Target, a YabP/YqfC family sporulation protein from Bacillota: MPRDVALGESIITLTGKREMMVENYKGIVEYDENKLKIKTKHGFVELEGNKFLITYLTDDEIKVTGHIQHIKLENLI

Starting nanobody, the first reference: QVQLVESGGGLVQAGGSLKVSCAASGRPLRFYDVAWFRQAPGKEREFVSGIDVIGSTEYADSVKGRFTISRDNTKNTVSLQMDSLKPEDTAVYYCAARRPSYLSLARPEDYDYWGQGTQVTVSS

Co-folded model of the target and the binder:
Amino acid sequence: MPRDVALGESIITLTGKREMMVENYKGIVEYDENKLKIKTKHGFVELEGNKFLITYLTDDEIKVTGHIQHIKLENLI
Amino acid sequence: QVQLVESGGGLVQAGGSLKVSCAASGRPLRFYDVAWFRQAPGKEREFVSGIDVIGSTEYADSVKGRFTISRDNTKNTVSLQMDSLKPEDTAVYYCAARRPSYLSLARPEDYDYWGQGTQVTVSS
């Protein structure tokens, strides 16, 4: 059983280079064709690439499609 | 930064139709939730309709069934088709944009970018 959700961690699921799902996110910081930056409890998830499109957005989950070239995981504190 | 300009306002008789449009410069509107608010003289600004980045829409009860919000990402516009207009629809109509959010589109405090407004006047 995943303990990361119970402790407030985000779950990031990549499907190839074309899709990312983030569970337990806190907000969207940046969103354009080439960049998606998502705030998490402990930091940020940042995608760089092209053709980004948010396809699903709830209070807990965000799904984005596109051409993912780089993913950066930044943990603050 | 995104800059918003409304157009399409004017004078129309009750029962008529009017389409107002919100055009953006700077950044494409497809990356924003967009909403229309209106304000009549002496009244507070009120939510009319909104459309989020995935195409979901929300309408104030007073306009449901009469107004239709739509997004055209090719033209970089969001439009509000207003049918069966009533004198109480008379107001300045503002478009507004915010970063994507799951929260209700109806909260004016969530919007960082606002147009200058376009006057809609419905005569009896």

All structures and outcomes here are computed predictions, not measurements.

## Variant 1

Problem: What does Phe31Val + Arg99Val do to the binder?

Solution: Predicted affinity rises, and this variant becomes the reference. In CDR1, Val31 keeps the packing against target Tyr31 and Asp32 but loses Glu33. In CDR3, position 99 trades a hydrogen bond to the target's Val29 backbone for nonpolar contact with Ile28, which binder Pro100 stops touching. Binder Ile54 gains target Tyr56 and Leu57. Better hydrophobic packing may explain the gain, but neither mutation is isolated here.

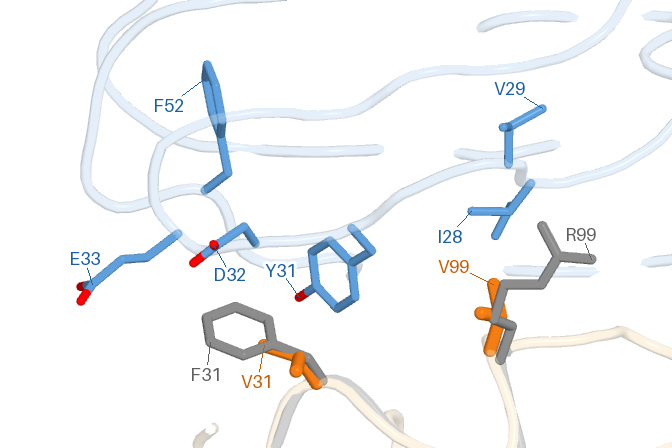
Phe31Val + Arg99Val, with old side chains gray, new ones orange, and target residues, including Ile28 and Tyr31, blue. Each close-up shows one of several predicted models, with close polar atoms joined by dashes; only those that persist from model to model count as bonds in the text.

## Variant 2

Problem: How does Ile54Tyr + Tyr102Ile fare?

Solution: It is predicted to bind far worse. In the reference, Ile54 in CDR2 lies against the target strand from Ile54 to Leu57, while Tyr102 in CDR3 rests on target loop residues Thr58 and Asp59. The variant cannot be placed reliably, and either mutation could be responsible.

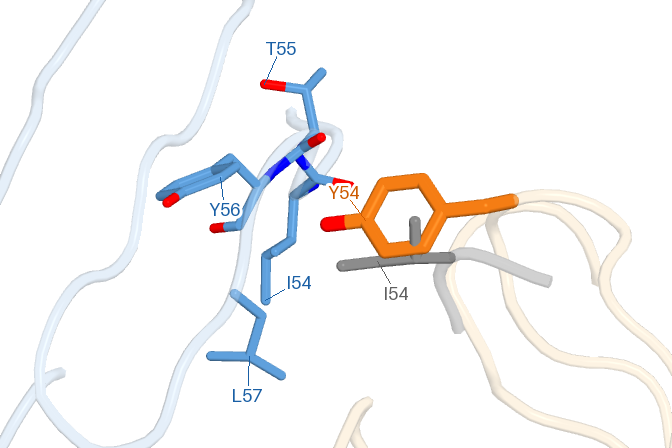
Ile54Tyr beside target Ile54 through Leu57.

## Variant 3

Problem: What follows from Arg27Tyr + Pro100Asn?

Solution: Predicted affinity falls sharply, leaving no dependable binding geometry. Arg27 in CDR1 normally forms a salt bridge with target Asp32 and a hydrogen bond to the Tyr31 backbone, while binder Pro100 lies against that same tyrosine. Losing both a charge and a rigid nonpolar ring may undermine this patch.

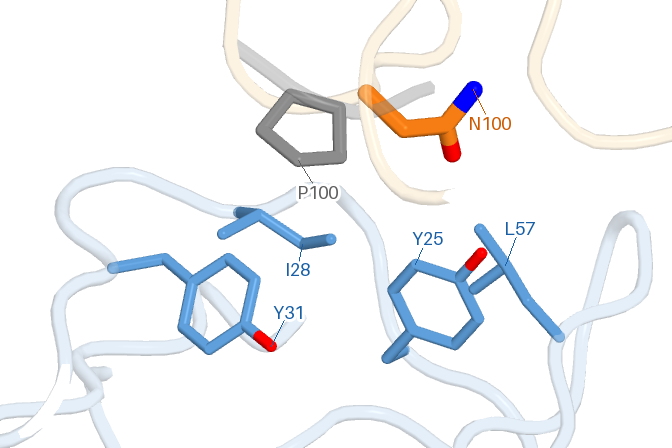
Pro100Asn near target Ile28 and Tyr31.

## Variant 4

Problem: What does Tyr102Arg do alone?

Solution: It makes a far poorer predicted binder, with no clear placement on the target. Arginine might seem a match for target Asp59, but a flexible charged chain apparently cannot replace tyrosine's flat ring against Thr58 and Asp59.

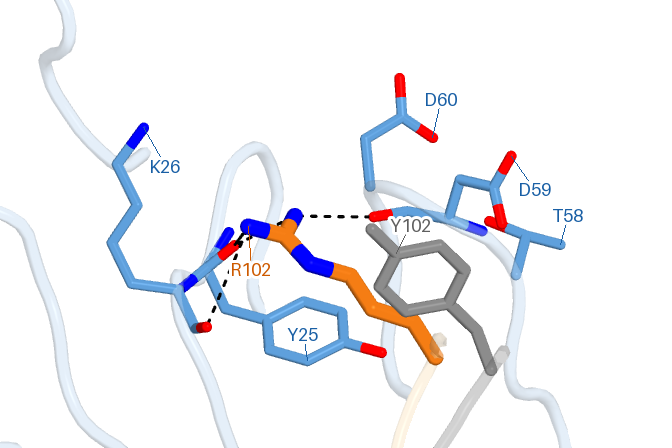
Tyr102Arg near target Thr58, Asp59 and Asp60.

## Variant 5

Problem: How does Val53Ala + Tyr102Trp compare with the reference?

Solution: It is predicted to bind much worse, and its orientation is uncertain. Alanine shortens a CDR2 side chain that touches target Tyr31, while tryptophan enlarges the ring beside target Thr58 and Asp59. Lost packing or excess bulk could be the cause.

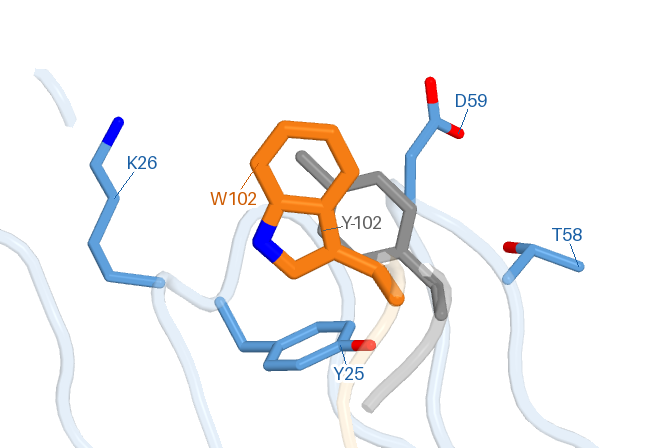
Tyr102Trp overlaid on the reference pose, near target Thr58 and Asp59.

## Variant 6

Problem: What is the effect of Arg27Pro?

Solution: It is predicted to be harmful. Proline makes no lasting contact to replace arginine's salt bridge with target Asp32 and hydrogen bond to the Tyr31 backbone. Binder Ile54 also loses target Tyr56 and Leu57, suggesting that Arg27 helps seat the wider interface.

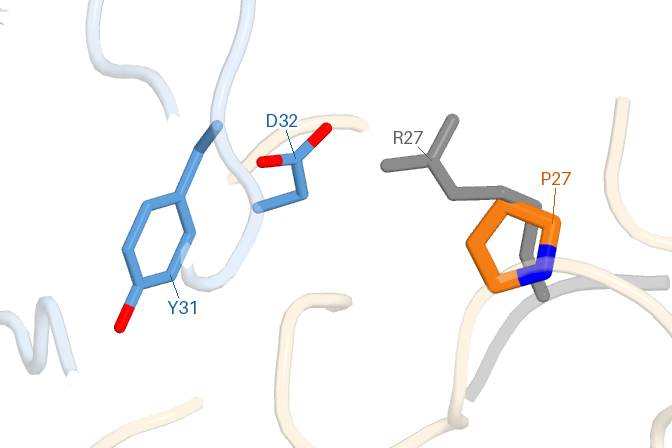
Arg27Pro beside target Tyr31 and Asp32.

## Variant 7

Problem: What happens with Val53Met + Val99Ala?

Solution: Predicted affinity falls steeply, and no trustworthy complex emerges. The two valines contact target Tyr31 and Ile28, respectively. Both replacements are nonpolar, so shape may be the issue: methionine could crowd its site, or alanine fall short.

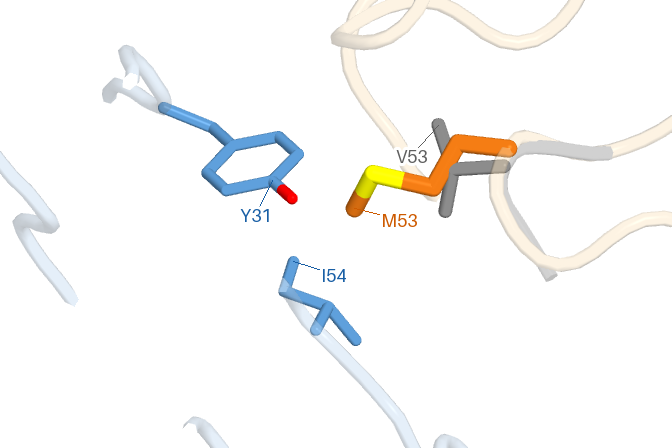
Val53Met overlaid on the reference pose, near target Tyr31 and Ile54.

## Variant 8

Problem: How does the binder respond to Tyr32Phe?

Solution: It is predicted to bind better, and the mutation joins the reference. This CDR1 residue loses only a hydroxyl group and has no stable contact with the target before or after, so the contacts do not explain the gain.

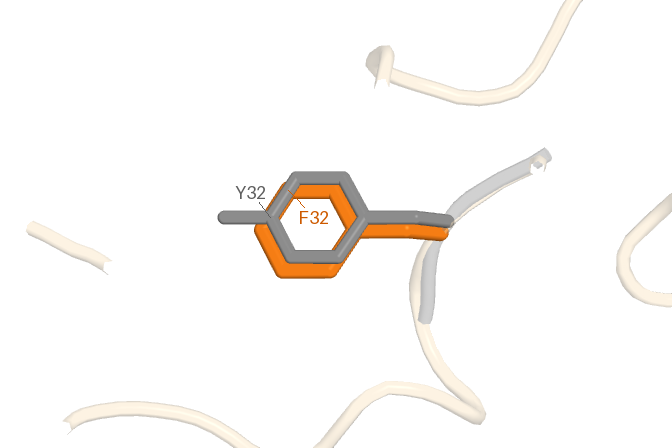
Tyr32Phe, with no target residue near enough to draw.

## Variant 9

Problem: What comes of Pro28Thr + Pro100Arg?

Solution: The pair is predicted to be very harmful, leaving the binding mode unresolved. Pro28 in CDR1 only grazes target Asp32 and Glu33, whereas Pro100 sits against target Tyr31. A long charged chain at that packing site is a plausible cause, though it is not tested alone.

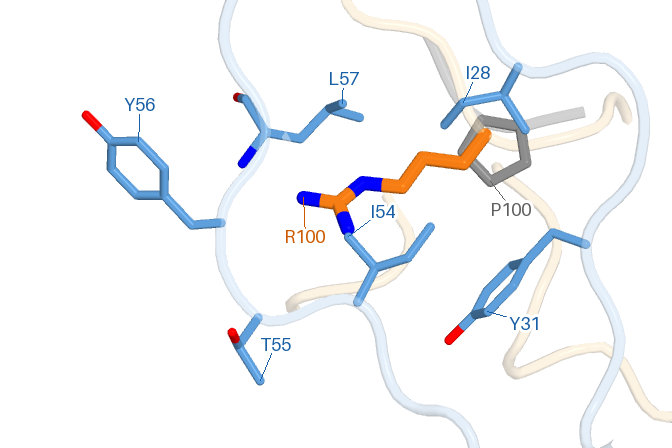
Pro100Arg overlaid on the reference pose, near target Ile28, Tyr31 and Ile54.

## Variant 10

Problem: And Pro28Lys + Pro100Leu, at the same positions?

Solution: This is also a far poorer predicted binder, without a reliable pose. Lysine could complement target Asp32 and Glu33, and leucine offers nonpolar surface for Tyr31, yet these do not suffice. Proline's compact shape or backbone restraint may matter more.

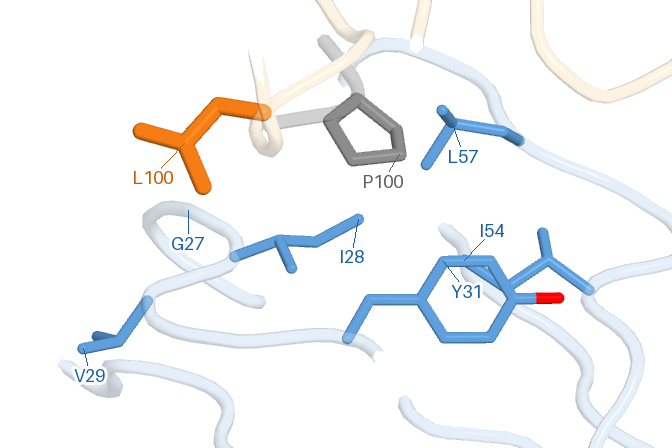
Pro100Leu overlaid on the reference pose, near target Ile28, Tyr31 and Leu57.

## Variant 11

Problem: What does Tyr102Glu do?

Solution: Predicted affinity falls greatly, and the binder has no well-defined position. Glutamate removes the ring that rests on target Thr58 and Asp59 and might repel the latter. Since arginine also fares badly, losing the ring is the simpler inference.

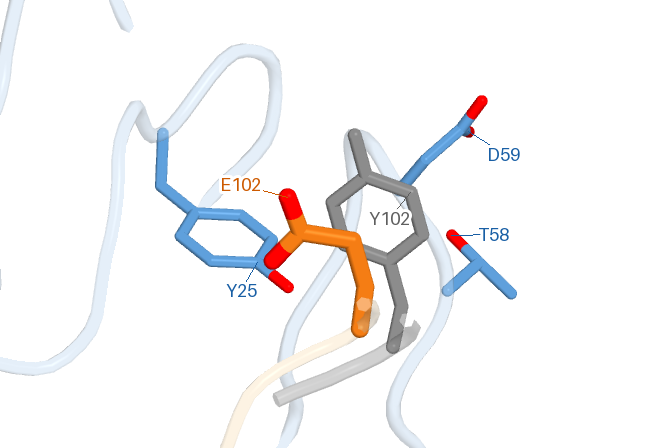
Tyr102Glu near target Tyr25, Thr58 and Asp59.

## Variant 12

Problem: How does Arg30His + Pro100Val fare?

Solution: It is predicted to bind far worse. Arg30 in CDR1 forms a salt bridge with target Glu33 and a hydrogen bond to the Phe52 backbone. Histidine loses both, though it still touches Glu33 and now hydrogen-bonds to it. Val100 keeps target Tyr31 and adds Ile28, which apparently cannot offset weaker polar anchoring or a looser CDR3.

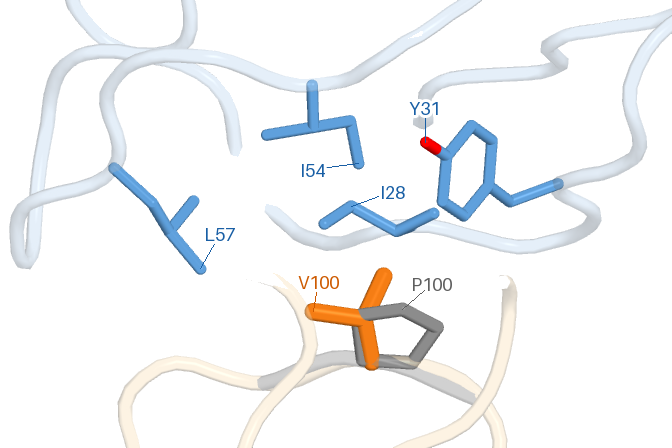
Pro100Val near target Ile28 and Tyr31.

## Variant 13

Problem: What results from Val31Phe + Ser56Asn?

Solution: Predicted affinity is about the same, so the reference stands. Phe31 adds target Glu33 to its contacts with Tyr31 and Asp32, but binder Arg30 loses its hydrogen bond to target Phe52, perhaps an even trade. Binder position 56, in CDR2, has no persistent contact in either form.

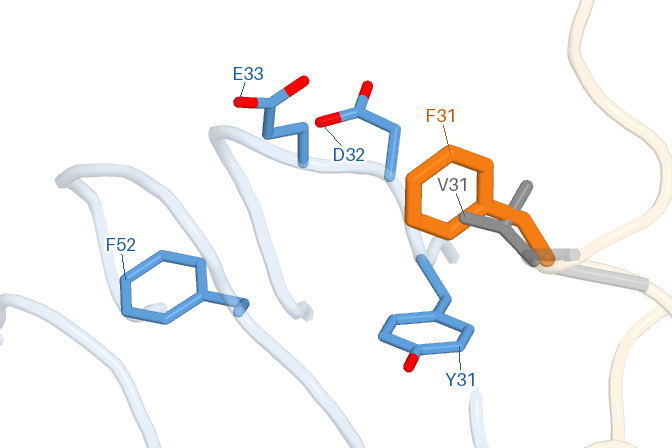
Val31Phe near target Tyr31, Asp32, Glu33 and Phe52.

## Variant 14

Problem: What is the effect of Pro28Asn + Ile54Leu?

Solution: The variant is a better predicted binder and becomes the reference. Asn28 gives up proline's glancing contact with target Asp32 and Glu33. Binder position 54 shifts from target Thr55, Tyr56 and Leu57 to Ile54 and Thr55. Leucine's branching may fit this strand better, but the credit cannot be assigned to either mutation.

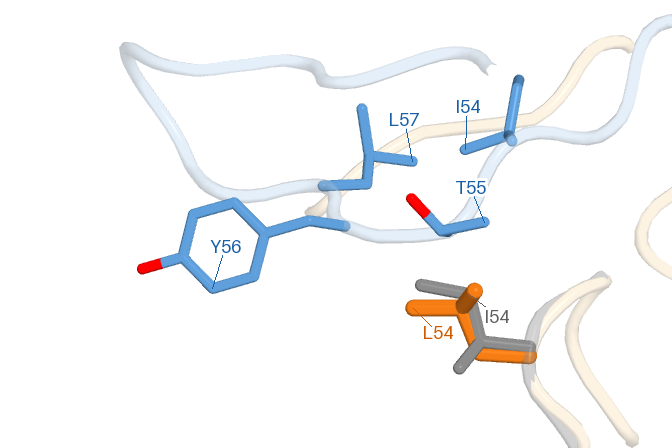
Ile54Leu beside target Ile54 through Leu57.

## Variant 15

Problem: What happens with Leu54Phe + Tyr102Gly?

Solution: Predicted affinity falls sharply. Phe54 adds target Tyr56 and Leu57, but Gly102 merely skims Leu57, Thr58 and Asp59. Binder Arg30 swaps its bond to target Phe52 for a salt bridge with Glu33, and binder Val31 and Pro100 lose target Asp32 and Ile54, respectively. The missing tyrosine ring probably outweighs any added packing.

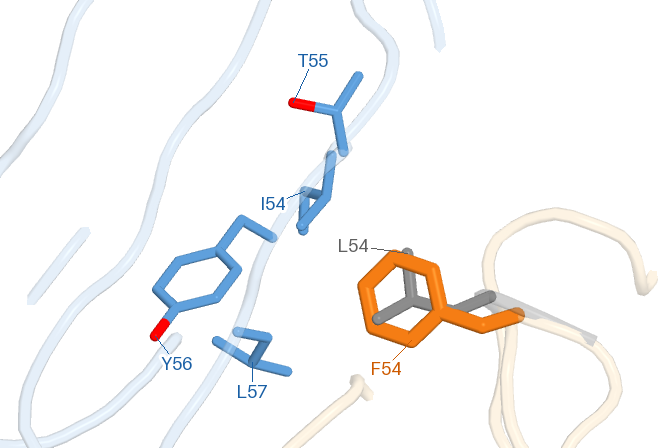
Leu54Phe beside target Ile54 through Leu57.

## Variant 16

Problem: What does Val31Phe do alone?

Solution: It is predicted to be harmless, with about the same affinity, and the reference keeps valine. Phe31 again reaches target Glu33, while binder Arg30 loses its bond to target Phe52 and binder Pro100 loses target Ile54. This tie hints that Arg99Val drives the first variant's gain, although the surrounding sequence now differs.

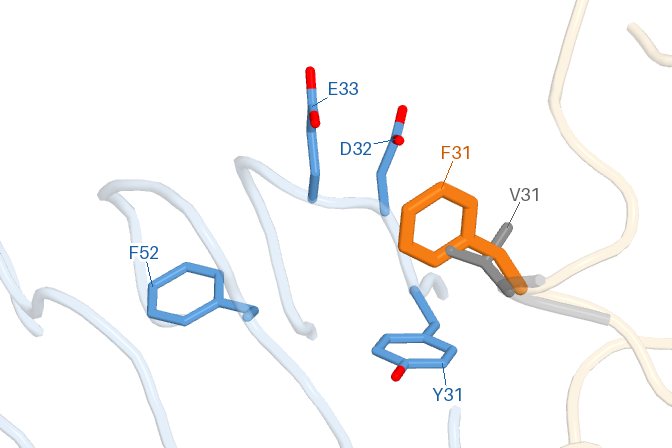
Val31Phe beside target Tyr31, Asp32 and Glu33.

## Variant 17

Problem: How does Arg30Trp + Pro100Gly compare?

Solution: It is predicted to bind much worse. Trp30 lies against target Tyr31 and Glu33 instead of bonding to the Phe52 backbone. Gly100 loses target Tyr31 and Ile54 and only brushes Ile28. Binder Val53 gains target Tyr31, seemingly too little to compensate for a lost hydrogen bond and a more flexible, poorly packed CDR3.

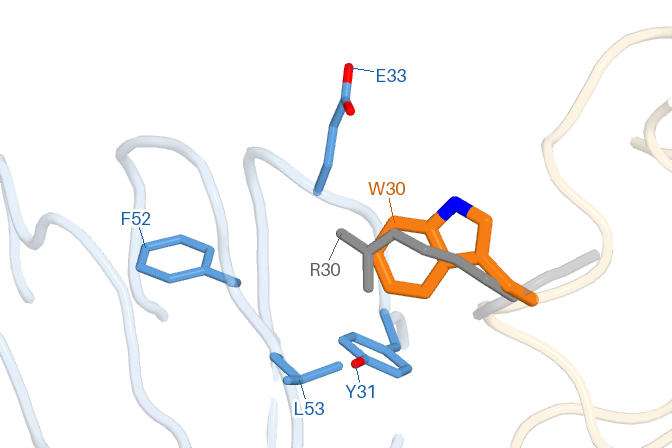
Arg30Trp near target Tyr31, Glu33 and Phe52.

## What the predictions favor

The best design carries Pro28Asn + Phe31Val + Tyr32Phe + Ile54Leu + Arg99Val and is predicted to bind far better than the start, with a confidently modelled interface: QVQLVESGGGLVQAGGSLKVSCAASGRNLRVFDVAWFRQAPGKEREFVSGIDVLGSTEYADSVKGRFTISRDNTKNTVSLQMDSLKPEDTAVYYCAARVPSYLSLARPEDYDYWGQGTQVTVSS

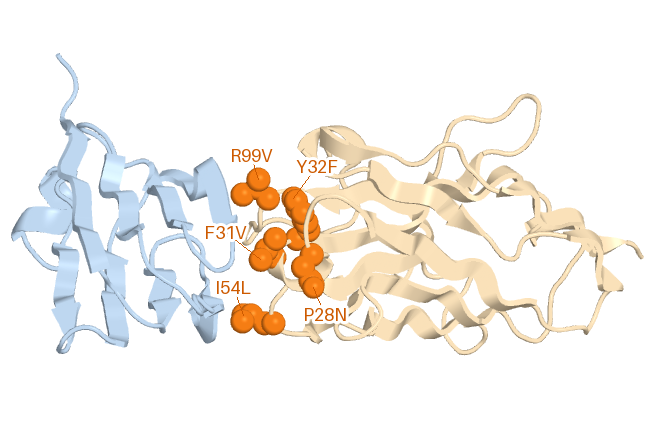
The final complex, with the target pale blue, the binder pale orange and mutated side chains as orange spheres.

In CDR1, the predictions favor Arg27 for target Asp32 and the Tyr31 backbone and, less certainly, Arg30 for the target's Phe52 backbone. Binder position 31 accepts valine or phenylalanine, and Phe32 is preferred to tyrosine without a steady contact.

They also favor aliphatic packing on the target's strands: binder Leu54 on target Ile54 and Thr55, Val99 on target Ile28, and Pro100 on target Tyr31 and Ile54. These preferences rest on paired mutations. Binder Tyr102 supplies a ring for the target's Thr58 and Asp59 loop.

The changes to avoid are proline at binder position 27, either charge at 102, and more broadly any loss of Pro100 or Tyr102: every variant replacing either is predicted to bind far worse.